# Nanobody variants against the Holliday junction resolvase RusA

Target, prophage-encoded RusA from Allisonella: MKLIYEGKLPSLNELVDKGRTNRYVGARFKKRLTNKLAWIFKAQAKGKRYQEHVNIAIHCYEGSYRRDDDNVLSGACKVILDSLQVAGIIKNDSPRYVHLKPERFQSEDKSYYTVVEIEEADE

Starting nanobody: QVQLVESGGGLVQPGGSLRLSCAASGFNISDYFLTWVRQAPGKGPEWIADIVESQVFNRDDSTKGRFTISRDNAKNTLYLQMTSLKPEDTALYYCTARDPSAPPGPGTLRYRGPGTQVTVSS

Folding the sequences together gives this model.
Amino acid sequence: MKLIYEGKLPSLNELVDKGRTNRYVGARFKKRLTNKLAWIFKAQAKGKRYQEHVNIAIHCYEGSYRRDDDNVLSGACKVILDSLQVAGIIKNDSPRYVHLKPERFQSEDKSYYTVVEIEEADE
Amino acid sequence: QVQLVESGGGLVQPGGSLRLSCAASGFNISDYFLTWVRQAPGKGPEWIADIVESQVFNRDDSTKGRFTISRDNAKNTLYLQMTSLKPEDTALYYCTARDPSAPPGPGTLRYRGPGTQVTVSS
Repeated sequence: MKLIYEGKLPSLNELVDKGRTNRYVGARFKKRLTNKLAWIFKAQAKGKRYQEHVNIAIHCYEGSYRRDDDNVLSGACKVILDSLQVAGIIKNDSPRYVHLKPERFQSEDKSYYTVVEIEEADE
Repeated sequence: QVQLVESGGGLVQPGGSLRLSCAASGFNISDYFLTWVRQAPGKGPEWIADIVESQVFNRDDSTKGRFTISRDNAKNTLYLQMTSLKPEDTALYYCTARDPSAPPGPGTLRYRGPGTQVTVSS
């Protein structure tokens, strides 16, 4: 199953910086972002749920070279896995259940988007 | 007063077009997740499409390619452009706004309009 978010996800540093400004601001920011992505992914999933082991590819397309790959990928993984759970698409994100394959790409049109591909895995 | 008010419905012939409007007052539609829904007599509600920030999600395969959701944040208004209308499209059409801070589900509905009737008949 393929899910798409059209937008710029925060890097890990940006997530941490929101929490340091004000704990209530940081908590609301992450919660709003997680729930937004959960809505977007649930709308695309059309009731599809995974109960078994899954492979999850997270392909982050960056519109510039200004952000480091590890920060981009860590931020995206944190938010997307939480969002897939809130949407009810996956049961949990433990390594026994989820095999995660994050990767950064450069977008052709300078846009920012993320492609999430989920498939059942052989145990 | 906080409300959503739909307009632009009416009687139209098969193959015709209509543009529905959903005007919000008392809140900014840019702060909410927006949906067009229709309900025919004796049927459950059918979600047509959502708009979340810049992304549009077509929920109903029968209207995909014929109906287009859009919004104008400056006018605080949501739109549904309908083309190639069929008798099966006859329904009450209404818009909803959902709280972006709540997880997806039936309990997230914040505002709903009273709807505008669309009737497609010869």

The site is mainly a helical face running from target Arg32 to Gln44, where Trp39, Ile40 and Ala43 form a hydrophobic patch among basic residues. A strand (Ile4 to Glu6) and the loop residue Lys46 border it. All structures and binding changes here are computed predictions, not measurements. Numbering is sequential along each chain and follows no antibody scheme. Each design is compared with its parent, the best design up to that point.

## The strand edge and helical face

The first design is Q55H/R98D. In CDR2, binder Gln55 hydrogen-bonds to the backbone of target Ile4 and Glu6, while Arg98 in CDR3 lies against target Trp39. The predicted result is poorer binding. No reliable pose emerges to show which substitution is responsible.

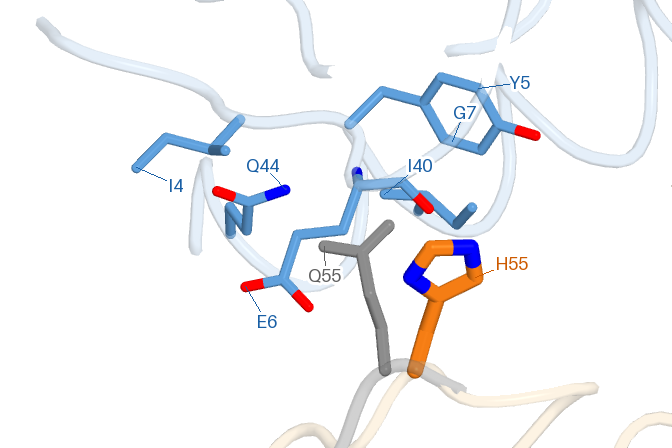
Q55H overlaid on the parent's pose near target Ile4, Tyr5 and Glu6, with the old side chain gray, the new one orange and target residues blue. These views use one predicted model apiece and draw its polar contacts as dashes; the text counts only contacts that most of the models share.

D31F/P104I changes Asp31 in CDR1, which has no consistent target contact, and Pro104 in CDR3, which rests on target Ala38, Trp39 and Lys42. This variant is expected to bind less tightly than the parent. Its placement is uncertain, though losing proline's rigid ring could loosen CDR3.

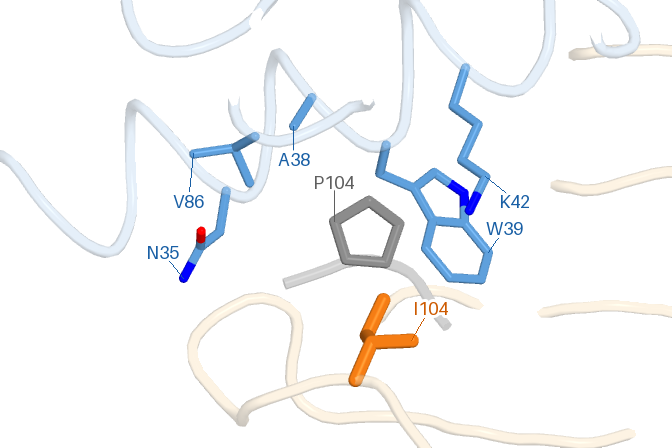
P104I overlaid on the parent's pose beside target Ala38, Trp39 and Lys42.

E53Q/R59L replaces two CDR2 residues: Glu53, salt-bridged to target Lys36, and Arg59, which touches target Ala43. Modelled association is disfavored relative to the parent. Neutralizing Glu53 is a plausible cost, but there is no dependable pose to confirm it.

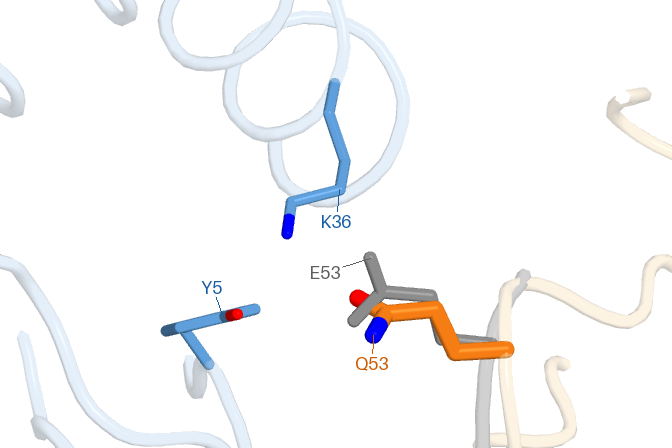
E53Q overlaid on the parent's pose near target Tyr5 and Lys36.

E53G/Q55F alters the side chains that engage target Lys36 and the strand backbone. Were the binder to take on this pair, the predicted result would be a loss of binding. The geometry is unresolved, although neither new side chain could make the original polar interactions.

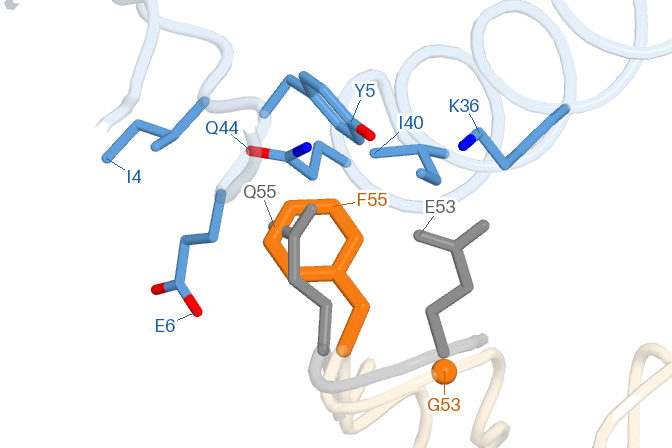
E53G/Q55F overlaid on the parent's pose with target Ile4, Tyr5, Glu6 and Lys36.

Q55R/P104T exchanges the glutamine at the target strand and the proline on target Trp39. The computed outcome is poorer binding, so the starting design remains the parent. Again no trustworthy pose is available to explain the result.

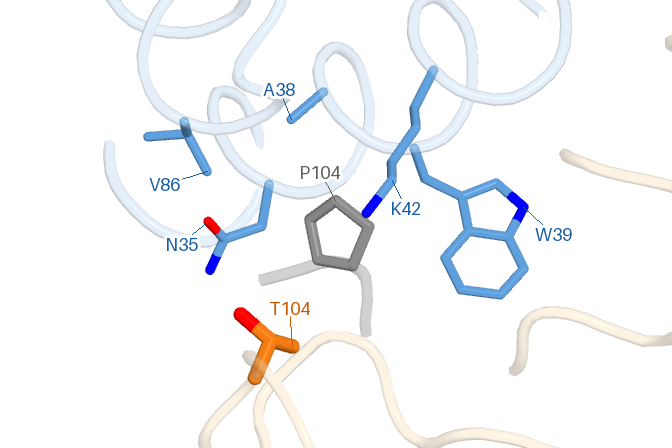
P104T overlaid on the parent's pose beside target Ala38, Trp39 and Lys42.

## Around target Trp39, Ile40 and Lys36

F33W/A102L enlarges Phe33 in CDR1, which contacts target Lys36 and Trp39, and Ala102 in CDR3, which grazes target Asn35. The variant is predicted to bind far more tightly and becomes the parent. Binder Trp33 spans target Trp39, Ile40 and Ala43, and the backbone of binder Leu102 hydrogen-bonds to Trp39. Either broader hydrophobic coverage or a better-seated CDR3 could account for the gain.

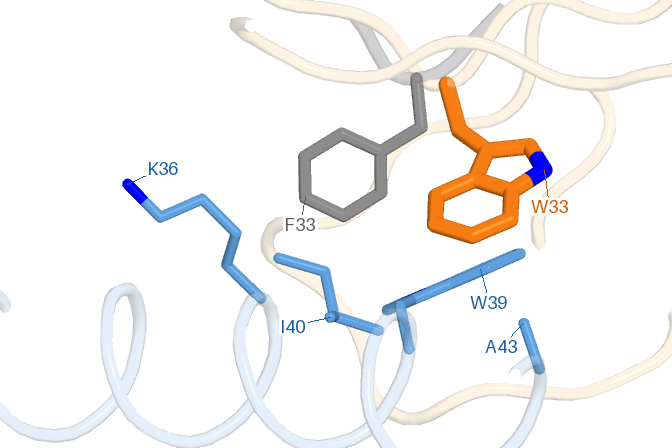
F33W with target Lys36, Trp39, Ile40 and Ala43.

V52L/R98V changes Val52 in CDR2, which sits on target Ile40, and Arg98, on target Trp39. Modelled association is favored over the parent, and both substitutions carry forward. Binder Leu52 reaches target Lys36 as well as Ile40, while binder Val98 keeps the Trp39 contact and is joined there by Arg110 of CDR3. Binder Glu53 retains its salt bridge but loses its packing on Lys36 and a hydrogen bond to target Tyr5. Aliphatic side chains probably suit this nonpolar patch.

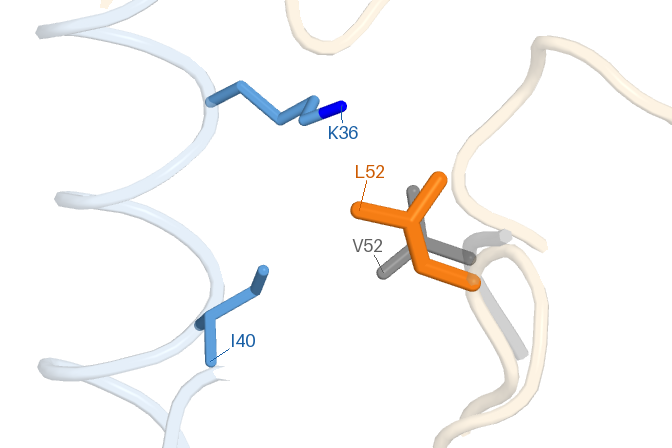
V52L beside target Lys36 and Ile40.

L52E/E53Y replaces that leucine, on target Lys36 and Ile40, and the neighboring glutamate paired with Lys36. Adopting both would bring a large predicted loss of binding. The pose shifts: binder Glu52 forms salt bridges with target Arg32 and Lys36, and binder Tyr53 hydrogen-bonds to Arg32. Position 52 leaves Ile40, however, and binder Gln55 loses its bonds to the strand backbone. The new charge pairs apparently cannot repay those losses.

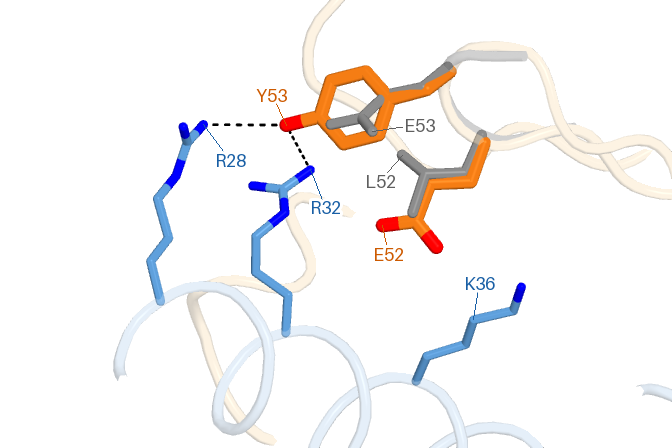
L52E/E53Y near target Arg28, Arg32 and Lys36, with the parent overlaid on the new pose.

## The central patch and its polar borders

W33F/Q55F puts phenylalanine in place of Trp33, on the target's hydrophobic patch, and Gln55, at its strand. The prediction is poorer binding. Binder Phe33 touches only target Trp39, and binder Phe55 lies against target Tyr5, Glu6 and Ile40 without hydrogen bonding. The missing strand bonds may contribute, even though the backbone of binder Asn58 gains a bond to target Lys46.

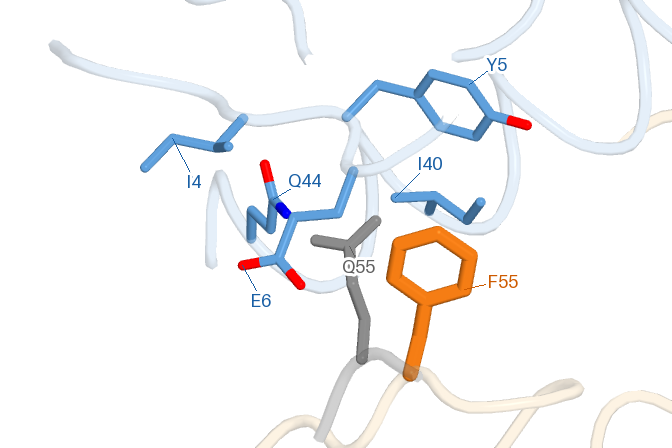
Q55F with target Ile4, Tyr5, Glu6 and Ile40.

S101H/L102K alters adjacent CDR3 residues: Ser101 hydrogen-bonds to target Arg32 and, through its backbone, to Asn35, while the Leu102 backbone bonds to target Trp39. This variant is expected to bind far less tightly than the parent. Binder His101 still engages Arg32, but both backbone bonds disappear and binder Lys102 merely brushes Asn35. Binder Gln55 also loses its strand bonds. Extra bulk or positive charge near a basic surface may unseat the loop.

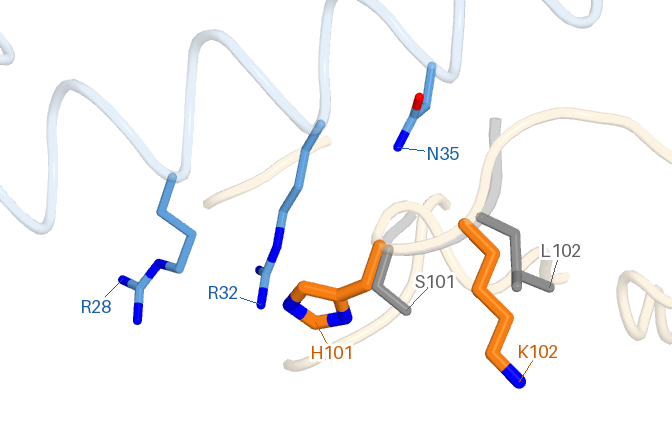
S101H/L102K near target Arg28, Arg32 and Asn35, with the parent overlaid on the new pose.

W33M/G105M introduces methionine at Trp33, which covers target Trp39, Ile40 and Ala43, and at Gly105 in CDR3, which skims Trp39. Computed association is favored, and this design becomes the parent. Binder Met33 contacts only Trp39, and Met105 has no lasting target contact, so their own contacts do not explain the gain. It may reflect adjustments in CDR2, where Glu53, Asn58 and Arg59 gain contacts with target Lys36, Lys46 and Ala43, respectively. Meanwhile, binder Leu52 loses touch with Lys36, and binder Pro104 stops packing against target Lys42.

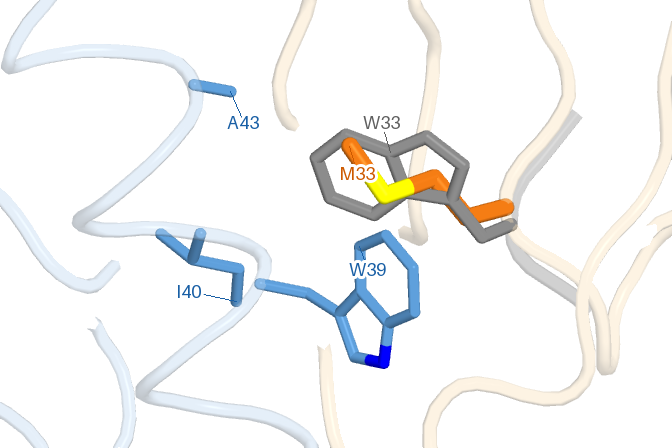
W33M with target Trp39, Ile40 and Ala43.

## CDR3 along the helix

P100G/R110Q changes Pro100, which leans on target Lys36 and shares a backbone-to-backbone hydrogen bond with it, and Arg110, now in marginal contact with target Trp39. Taking on this pair would cause a large predicted loss of binding. Binder Gly100 keeps the bond but not the packing, and Gln110 makes no steady contact. In CDR2, Ser54, Asn58 and Arg59 lose contacts with target Glu6, Lys46 and Ala43, although binder Leu52 and Pro104 regain some packing. A more flexible CDR3 is one possible cause.

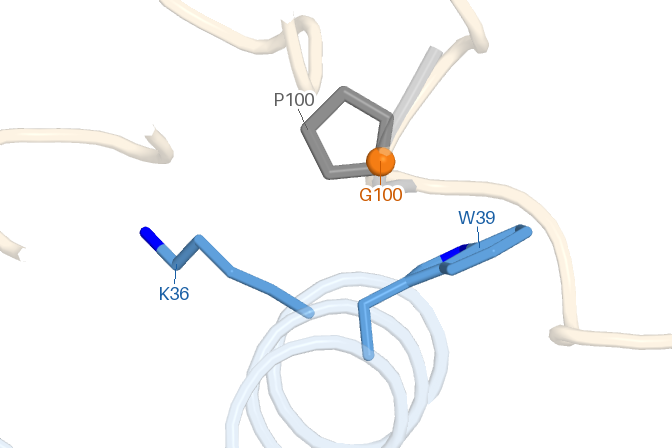
P100G beside target Lys36 and Trp39.

E53D/S101D places aspartate at Glu53, the partner of target Lys36, and at Ser101, the partner of target Arg32 and Asn35. The modelled outcome is poorer binding. Binder Asp53 preserves the salt bridge but no longer packs against Lys36, while binder Asp101 forms a salt bridge with Arg32. That added charge pair may not offset the lost packing or the cost of stripping water from a carboxylate.

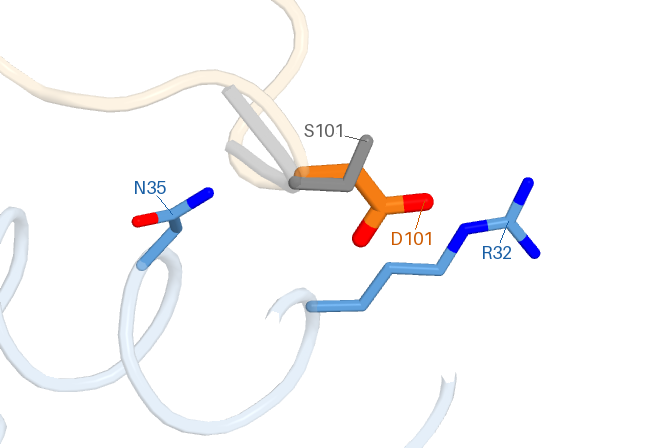
S101D with target Arg32 and Asn35.

V98Y/P104A replaces Val98, on target Trp39, and Pro104, which nestles against target Ala38, Trp39 and Val86 and bonds through its backbone to Lys42. The variant is predicted to bind far less tightly than the parent. Both new residues touch only Trp39, and binder Glu53 and Pro103 lose their packing on target Lys36 and Asn35. Every design lacking Pro104 fares worse, which suggests that the ring matters, although each carries a second substitution.

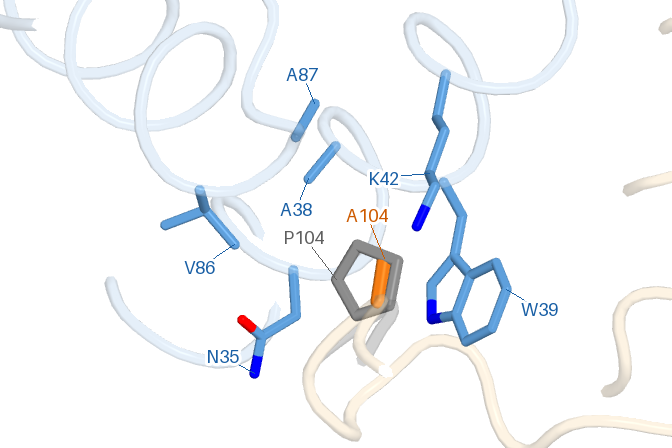
P104A with target Ala38, Trp39, Lys42 and Val86.

P103I/R110M changes Pro103, which rests on target Asn35, and Arg110, at the fringe of target Trp39. Predicted association is disfavored relative to the parent. Binder Ile103 contacts target Val86 instead, and binder Met110 finds no stable partner. Binder Ser54 and Gln55 also lose contacts with target Glu6 and Tyr5, so a change in CDR3 shape may be felt at the strand.

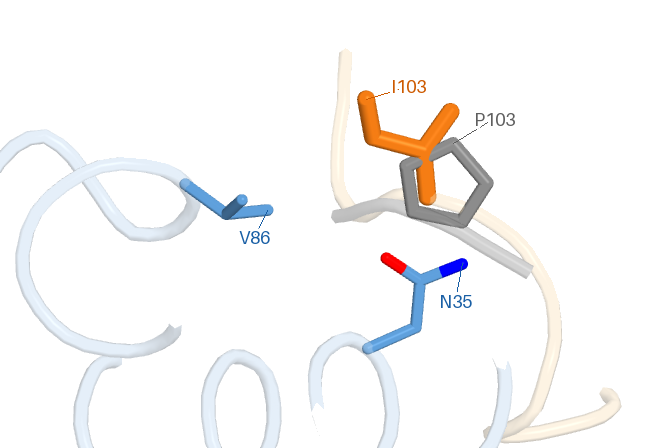
P103I with target Asn35 and Val86.

## The whole interface

The best design of the series carries F33M/V52L/R98V/A102L/G105M and is predicted to bind far better than the start, with a confidently modelled interface.

Final nanobody: QVQLVESGGGLVQPGGSLRLSCAASGFNISDYMLTWVRQAPGKGPEWIADILESQVFNRDDSTKGRFTISRDNAKNTLYLQMTSLKPEDTALYYCTAVDPSLPPMPGTLRYRGPGTQVTVSS

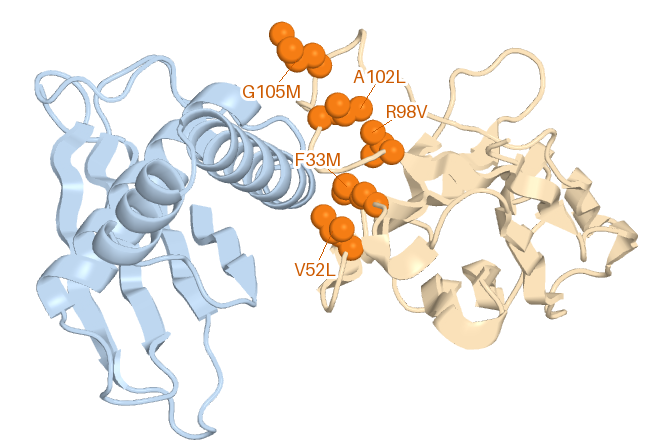
The final complex, with the target pale blue, the binder pale orange and side chains that differ from the start as orange spheres.

Because substitutions come in pairs, preferences at single positions are inferences. The predictions favor nonpolar side chains around target Trp39 and Ile40, supplied by binder Met33, Leu52, Phe57 and Val98, with no need for an aromatic ring at 33. Along the helix they favor a CDR3 with prolines at 100, 103 and 104, a small neutral serine at 101 and leucine at 102, placing its backbone to hydrogen-bond with the target. Binder Met105 accompanies a gain but has no evident contact role.

At the borders, the favored binder keeps Gln55 against the strand backbone and a full-length glutamate at 53 against target Lys36. Framework Asp61, never varied, pairs with target Lys46. The predictions disfavor designs that replace the CDR3 prolines or Gln55, put charge at 52 or 102, or gain salt bridges at the expense of packing and backbone hydrogen bonds.